The surface covered by the binder consisted largely of loops, bordered by short stretches of helix and strand, and it mixed hydrophobic patches with many acidic side chains. It belonged to a phosphoribosyltransferase domain-containing protein from Acidobacteriota, possibly a single domain of it. The binder was a nanobody.

Target sequence: MLPASLLLRLAAIRGSLLLCRGCLGPVAGGSEAGLCARCWGGLQALPEGRCPRCALVHAEEACPEATAWALGDALWDYHGGRPPLGALLLPGIKQGEAGWRRALLGRLARAPLPDWALDVDRVAAAPSALPRRLLRGFDLGAEAARVLAGRIGRPYEPLLAKRWFSGRQASRTESERRRLPRKAIVLRRGAVPGGAILLVDDVWTTGTTLLRCAQALQEGGADEVRVLTLFRAL

Starting nanobody: QVQLQESGGGLVQPGGSLRLSCAASGDISNAYAEGWYRQSPGKQRELVATISSTGYINHVYSVKGRFTISRENAKNAWYLQMNSLKPEDTGVYYCHAIIKGQGSSWGQGTQVTVSS

Modelled complex:
Amino acid sequence: MLPASLLLRLAAIRGSLLLCRGCLGPVAGGSEAGLCARCWGGLQALPEGRCPRCALVHAEEACPEATAWALGDALWDYHGGRPPLGALLLPGIKQGEAGWRRALLGRLARAPLPDWALDVDRVAAAPSALPRRLLRGFDLGAEAARVLAGRIGRPYEPLLAKRWFSGRQASRTESERRRLPRKAIVLRRGAVPGGAILLVDDVWTTGTTLLRCAQALQEGGADEVRVLTLFRAL
Amino acid sequence: QVQLQESGGGLVQPGGSLRLSCAASGDISNAYAEGWYRQSPGKQRELVATISSTGYINHVYSVKGRFTISRENAKNAWYLQMNSLKPEDTGVYYCHAIIKGQGSSWGQGTQVTVSS
Repeated sequence: MLPASLLLRLAAIRGSLLLCRGCLGPVAGGSEAGLCARCWGGLQALPEGRCPRCALVHAEEACPEATAWALGDALWDYHGGRPPLGALLLPGIKQGEAGWRRALLGRLARAPLPDWALDVDRVAAAPSALPRRLLRGFDLGAEAARVLAGRIGRPYEPLLAKRWFSGRQASRTESERRRLPRKAIVLRRGAVPGGAILLVDDVWTTGTTLLRCAQALQEGGADEVRVLTLFRAL
Repeated sequence: QVQLQESGGGLVQPGGSLRLSCAASGDISNAYAEGWYRQSPGKQRELVATISSTGYINHVYSVKGRFTISRENAKNAWYLQMNSLKPEDTGVYYCHAIIKGQGSSWGQGTQVTVSS
């Protein structure tokens, strides 16, 4: 049986030298949800001078994304920090890291927002890629949309759903898998989108999902769609 | 409330040109963005081109190299120069602005018809 003083010293060494779950370095001066302050510093804003449609820095005439909106942005760089914090957080949250989810949403509640995001009629979320029966009772995109709706004083509305991903998806060729069908994202039954809608998602990669969402909202009667995501990936 | 009015639509042969104009009834200097949308027969309204308040210009790929959006701040106006027109460019063209404090504002639309 180990002496209590040795166990306390091992716990203190582990506590004071607890490895950050992000960088694997020692935790110095505090942590939140097992991540050190340096790793949380990876929650970095995108560069100033970025395109107000696609949130990337590019030449004026060469927007790399097909978009259906005049205004789109993201709060944070997906690759911010070393290691990249967005690339750590998002998969972990989707695998059940409730502490990371709570910490990220708390930071969203106080993050600076573009002025034009305040001037919408309602907030909607892009639907989760997972089928409903596989969700663990949460959807980060929907939770982020609810936080933002509360911040801006506008209703959150669950306007969108994904069509079933059946065995058809499993049998698709590689080229077919790269192309999301235009009809894969639909309005929820009884949804009546209208006015200016802030479309929210957790990460903006190619923008294909966001484009399909915006098109579905516009087909359903939305006057305009603006996009705001938590992270932008290059 | 700032109101928008399009002009310059019409009938044109394939390969021809048109210049659309949007006039705002008041000061547009506080707009977040100005743009052009179009609605083809049997389809939903789609984005064509935008200018942001910071001067970023974007065109959708189907019109890149053929259409050019421009802005004339002194006149509270912006334009869509449409060259090398194709039958698939046929539709109603709407000007659009997102105006701080007002929100989205839309014009009434102007018909563009490209047919031989």

Numbering is sequential along each chain and follows no antibody scheme. All structures and binding effects here, however believable, were computed and not measured.

At the start, the binder's CDR1 lay against target D115 and W116, CDR2 against the loop around target P52, and CDR3 against target L71, D115 and E224. Each step made substitutions in the reference, meaning the best design so far, and was compared with it.

## Step 1: Y32F and G103L

Y32F in CDR1 and G103L in CDR3 brought a large predicted loss. Binder Y32 had rested against target D115 and W116, while G103 grazed target D119 and R226. The variant could not be placed reliably, so the missing hydroxyl and the added bulk both remained suspects.

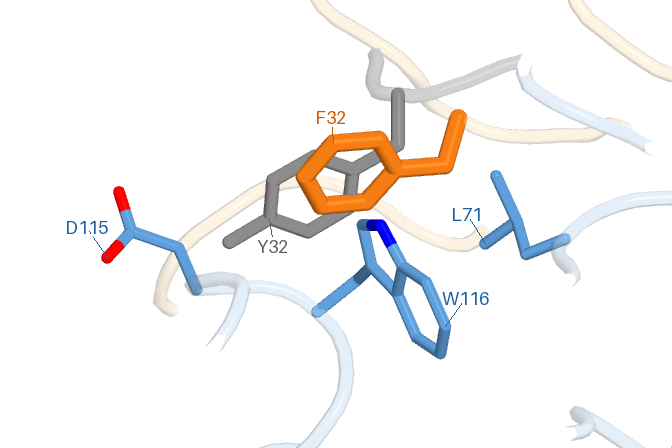
Y32F beside target L71, D115 and W116, with the old side chain gray, the new one orange and target residues blue. Dashes in these pictures mark polar contacts in a single prediction; the discussion ignores those that don't recur across predictions.

## Step 2: A33P and S52E

Computed binding went down sharply with A33P in CDR1 and S52E in CDR2. Binder A33 had brushed target L71, and S52 had sat against target P52. No dependable complex emerged. Proline may have strained the backbone, or glutamate may have been too large for its site.

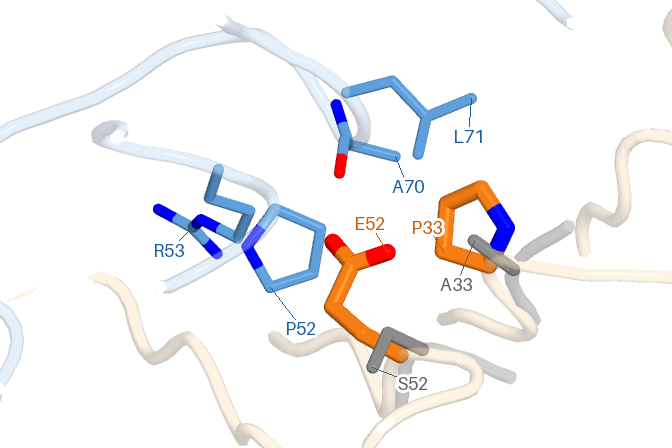
S52E and A33P laid onto the reference pose, near target P52, R53, A70 and L71.

## Step 3: N58W and H96R

N58W in CDR2, paired with H96R in CDR3, was predicted to destabilize the complex severely. Binder N58 had lain against target R53 and C63, and H96 against target E224. Arginine could in principle pair with that glutamate, but both replacements needed more room, and the new contacts were unresolved.

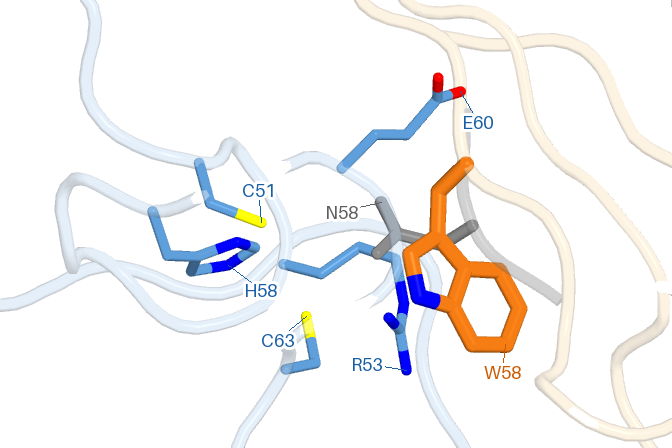
N58W among target C51, R53, H58, E60 and C63.

## Step 4: I98Y and G101K

Predicted affinity fell steeply after the CDR3 substitutions I98Y and G101K. Binder I98 had bridged target L71 and E224, and G101 only skimmed target D119. The model found no convincing placement. A lysine near an aspartate looks attractive, but any benefit may have been outweighed by losing the isoleucine's fit or the glycine's flexibility.

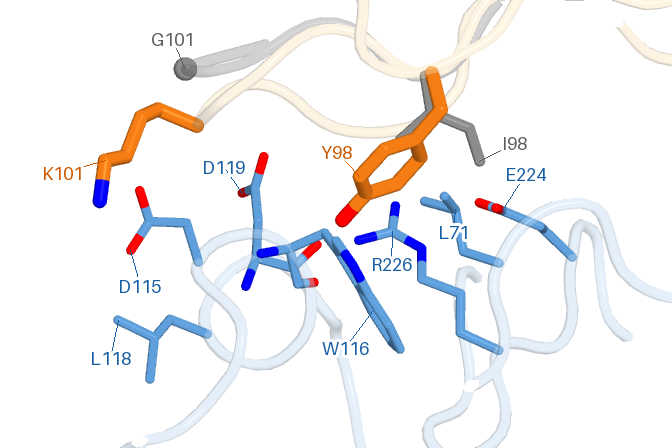
I98Y and G101K overlaid on the reference pose, with target residues including L71, D119 and E224.

## Step 5: I98R and G101P

I98R with G101P was predicted to diminish binding greatly. Arginine put a charge where binder I98 had met the hydrophobic target L71, and proline restricted the CDR3 backbone near target D119. Either could have been responsible, and the binding geometry was too uncertain to say more.

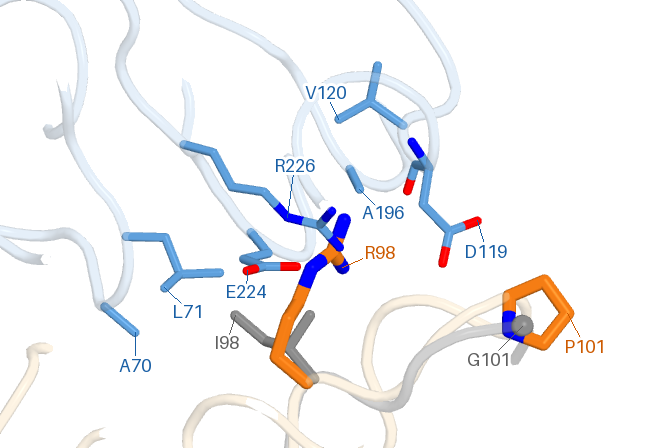
I98R and G101P superposed on the reference pose, with target residues including L71, D119, E224 and R226.

## Step 6: Y32N

Y32N alone gave a large predicted loss. It removed the binder's aromatic ring from target D115 and W116, and no trustworthy arrangement was found. In this background, the small amide apparently could not stand in for tyrosine.

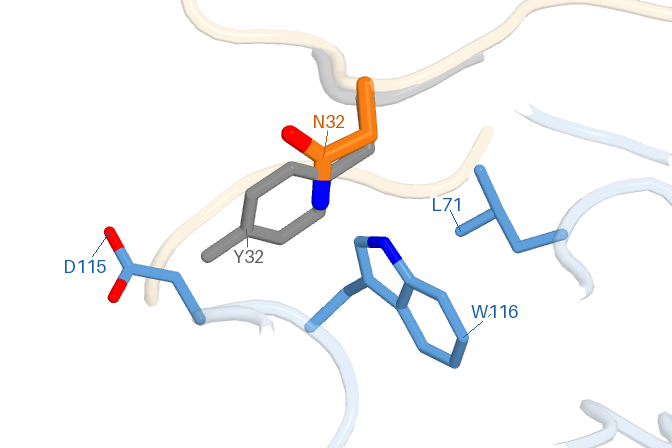
Y32N laid onto the reference pose beside target L71, D115 and W116.

## Step 7: Y32S and G103D

With Y32S and G103D, computed binding went far down. Serine offered little surface to target W116, and the binder's new aspartate risked repulsion from target D119. Neither explanation could be checked, since the complex was poorly defined.

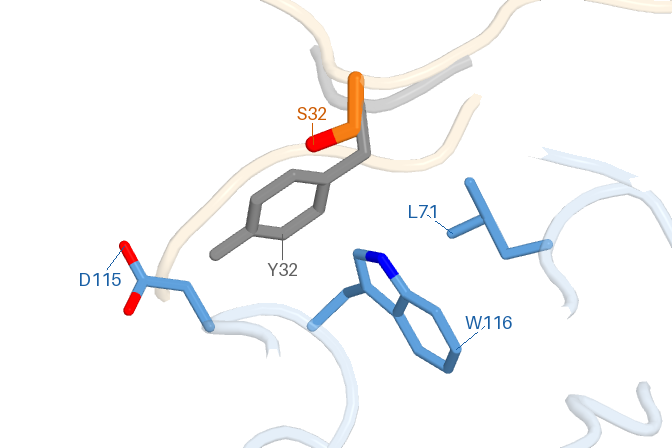
Y32S overlaid on the reference pose near target L71, D115 and W116.

## Step 8: Y32N and Y56L

Y32N together with Y56L in CDR2 gave a predicted gain, and the variant became the reference. Binder N32 touched target W116 but no longer D115. Binder L56 kept tyrosine's contacts with target C51, P52 and H58, exchanging R50 for E61.

The binder also shifted. Its I57 made a backbone hydrogen bond with target C63, H96 hydrogen-bonded to target E224, and framework L47 reached target A68, while framework Q44 lost its hydrogen bond to target E219. Since Y32N alone had done badly, Y56L made the difference in that background, perhaps by letting CDR2 settle differently. Y56L was not tested with Y32 retained.

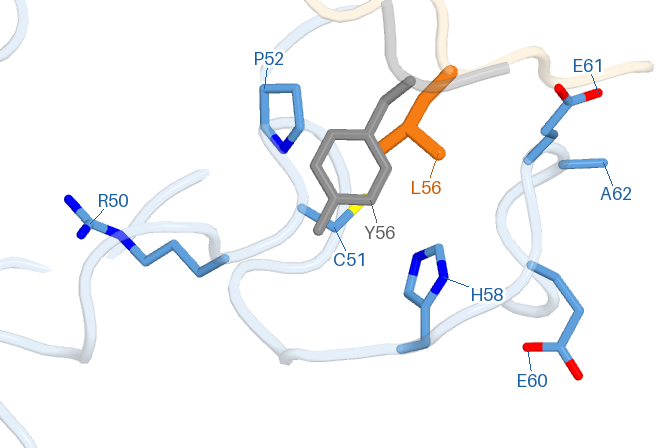
Y56L amid target R50, C51, P52, H58, E60, E61 and A62.

## Step 9: L56F and I57R

Predicted affinity rose with the CDR2 substitutions L56F and I57R, and both were carried forward. Binder F56 still covered target C51, P52 and H58, and met E60 in place of E61. At binder position 57, backbone hydrogen bonding moved from target E61 and C63 to E60, and the arginine formed a salt bridge with E61. A positive charge suits this acidic loop, as a ring suits the proline and histidine, but their contributions were not separated.

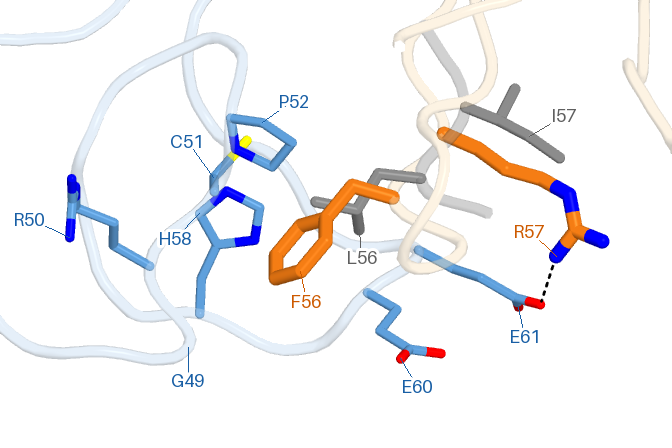
L56F and I57R with target residues including C51, P52, H58, E60 and E61.

## Step 10: S52N

S52N was predicted to destabilize the complex badly. Binder S52 had nestled against target P52, and the asparagine variant had no reliable placement. That so modest an enlargement mattered suggested a tight space.

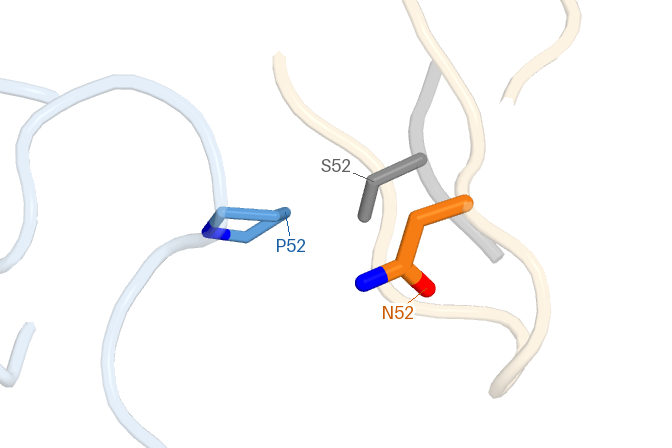
S52N next to target P52.

## Step 11: T54S and F56S

A large predicted loss followed T54S and F56S in CDR2. Binder T54 had only grazed target P52 and E60, whereas F56 had covered target C51, P52, H58 and E60. Losing the ring seemed the likelier cause, though it was not isolated and the variant's position stayed uncertain.

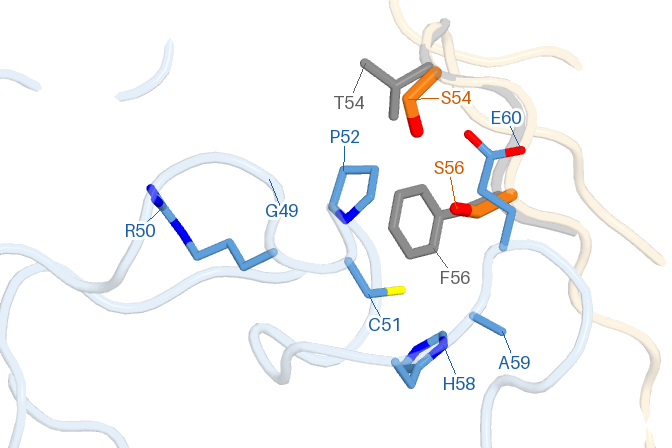
F56S and T54S laid onto the reference pose, with target residues including C51, P52, H58 and E60.

## Step 12: G55F

G55F in CDR2 was predicted to boost binding and entered the reference. The residue's own contacts did not explain this: glycine had skimmed target E60, and phenylalanine merely skimmed E61. Elsewhere, binder Q44 reached target G221, binder T50 traded contact with target A70 for a hydrogen bond to R53, and binder K100 lost its salt bridge with target D115. The effect may have been indirect, through the shape of CDR2.

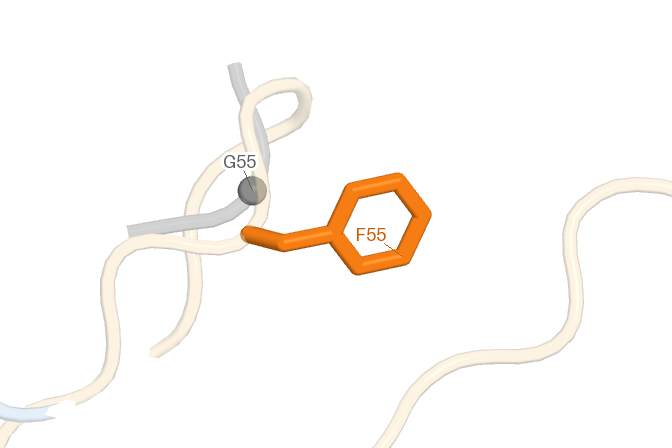
G55F, with no target residue close enough to be drawn.

## Step 13: S52L and S104Y

Computed binding went down heavily with S52L in CDR2 and S104Y in CDR3. Binder L52 kept target P52 and added R53. Binder Y104 gave up serine's hydrogen bonds to target E224 and R226, bonding instead to D121 and D223 and touching A196.

The binder moved, gaining CDR2 contacts with target E48 and P52 but losing framework contacts with target A68, W69 and G221. One or both larger side chains probably pushed it out of position.

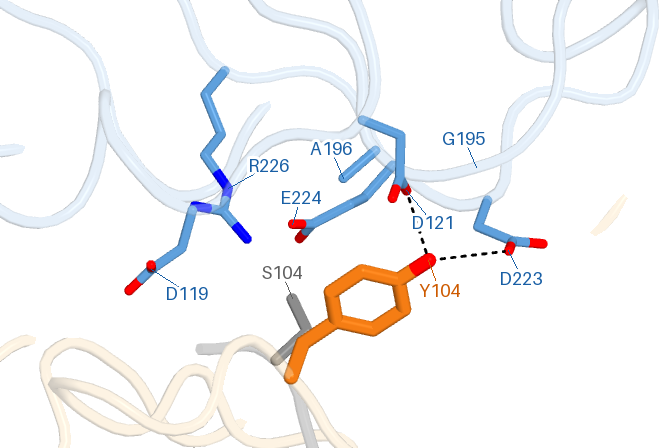
S104Y with target residues including D121, A196, D223, E224 and R226.

## Step 14: I98Q and Q102N

The CDR3 pair I98Q and Q102N sent predicted affinity steeply down. Binder I98 had been lodged against target L71, E224 and R226, while Q102 was marginal, near target D119. No credible complex was obtained. Every replacement of I98 had accompanied a large predicted loss, hinting at a need for an aliphatic side chain, but none was tested alone.

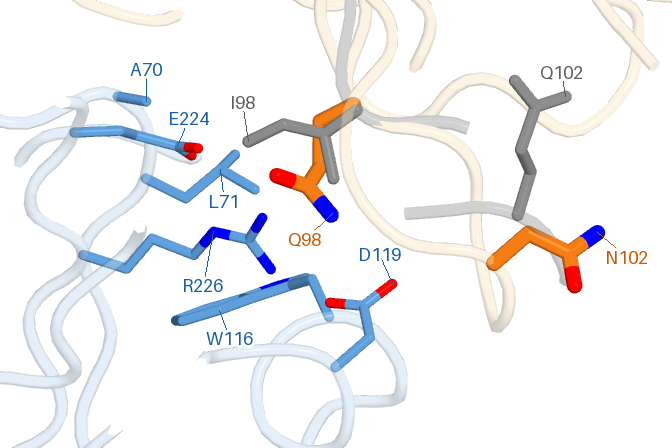
I98Q and Q102N superposed on the reference pose, with target residues including L71, D119, E224 and R226.

## Step 15: N32I

N32I was predicted to diminish binding markedly. In the current reference, binder N32 hydrogen-bonded to target D115 and lay against W116. Isoleucine kept W116 and added L71 but could not make the hydrogen bond. Binder K100 regained its salt bridge with target D115 and T50 its contact with target A70, while binder Q44 and W106 lost target G221 and D223. The extra hydrophobic contact apparently did not repay these losses.

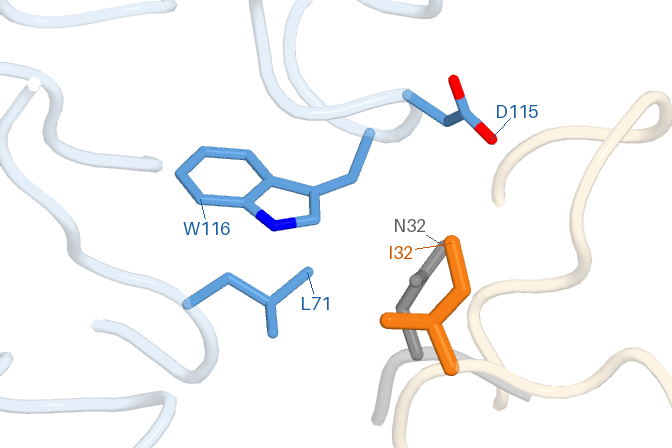
N32I beside target L71, D115 and W116.

## Step 16: N32Q

Predicted affinity fell with N32Q, though less than with isoleucine. Binder Q32 still touched target W116 but lost the hydrogen bond to D115, and binder K100 again formed a salt bridge with that aspartate. The extra methylene probably carried the amide out of bonding position.

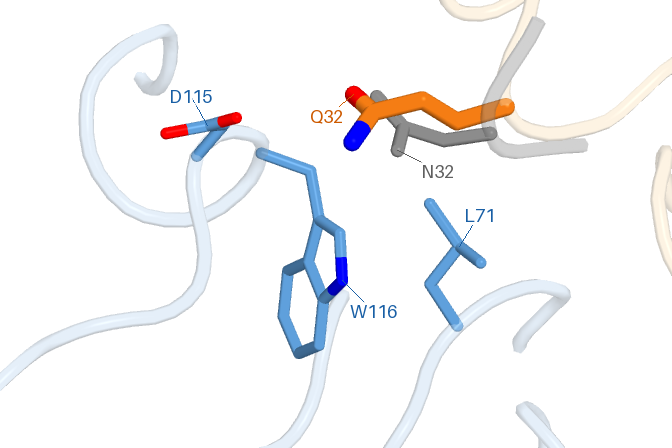
N32Q beside target L71, D115 and W116.

## The final design

The best design was the step 12 variant, which differed from the start by Y32N, G55F, Y56F and I57R. Its computed binding was far above that of the starting nanobody, and its interface was modelled with confidence.

Final nanobody: QVQLQESGGGLVQPGGSLRLSCAASGDISNANAEGWYRQSPGKQRELVATISSTFFRNHVYSVKGRFTISRENAKNAWYLQMNSLKPEDTGVYYCHAIIKGQGSSWGQGTQVTVSS

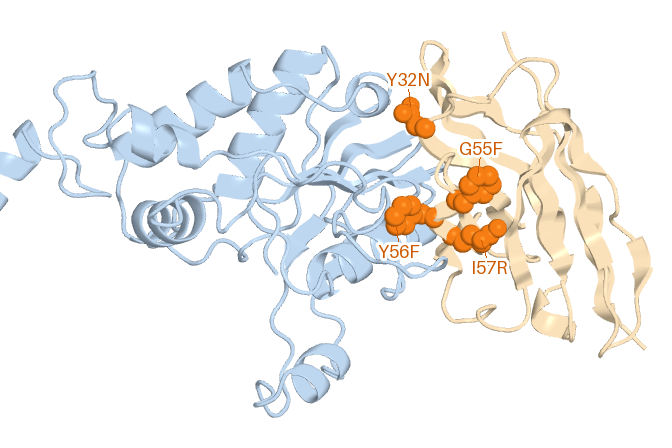
The whole final complex, with the target pale blue, the binder pale orange and side chains that differ from the start as orange spheres.

## What the target wants

In CDR2, the predictions favored a hydrophobic side chain at binder position 56, over target C51, P52 and H58. The best design had phenylalanine there, alongside R57 pairing with target E61. A small serine was favored at binder position 52, and phenylalanine at 55 helped for unclear reasons. Binder T50 and N58 supplied hydrogen bonds to target R53.

At binder position 32, the preference depended on context. Tyrosine was favored in the starting design, whereas with the remodelled CDR2, asparagine outperformed glutamine and isoleucine, probably by bonding to target D115 while touching W116.

The favored designs also kept aliphatic I98 against target L71, polar H96 and S104 at target E224, and framework L47 against target A68 and W69. The predictions argued against enlarging binder position 52. More tentatively, since these substitutions came in pairs, they argued against shrinking 56 to serine, enlarging 58, 96 or 104, and replacing I98, G101 or G103.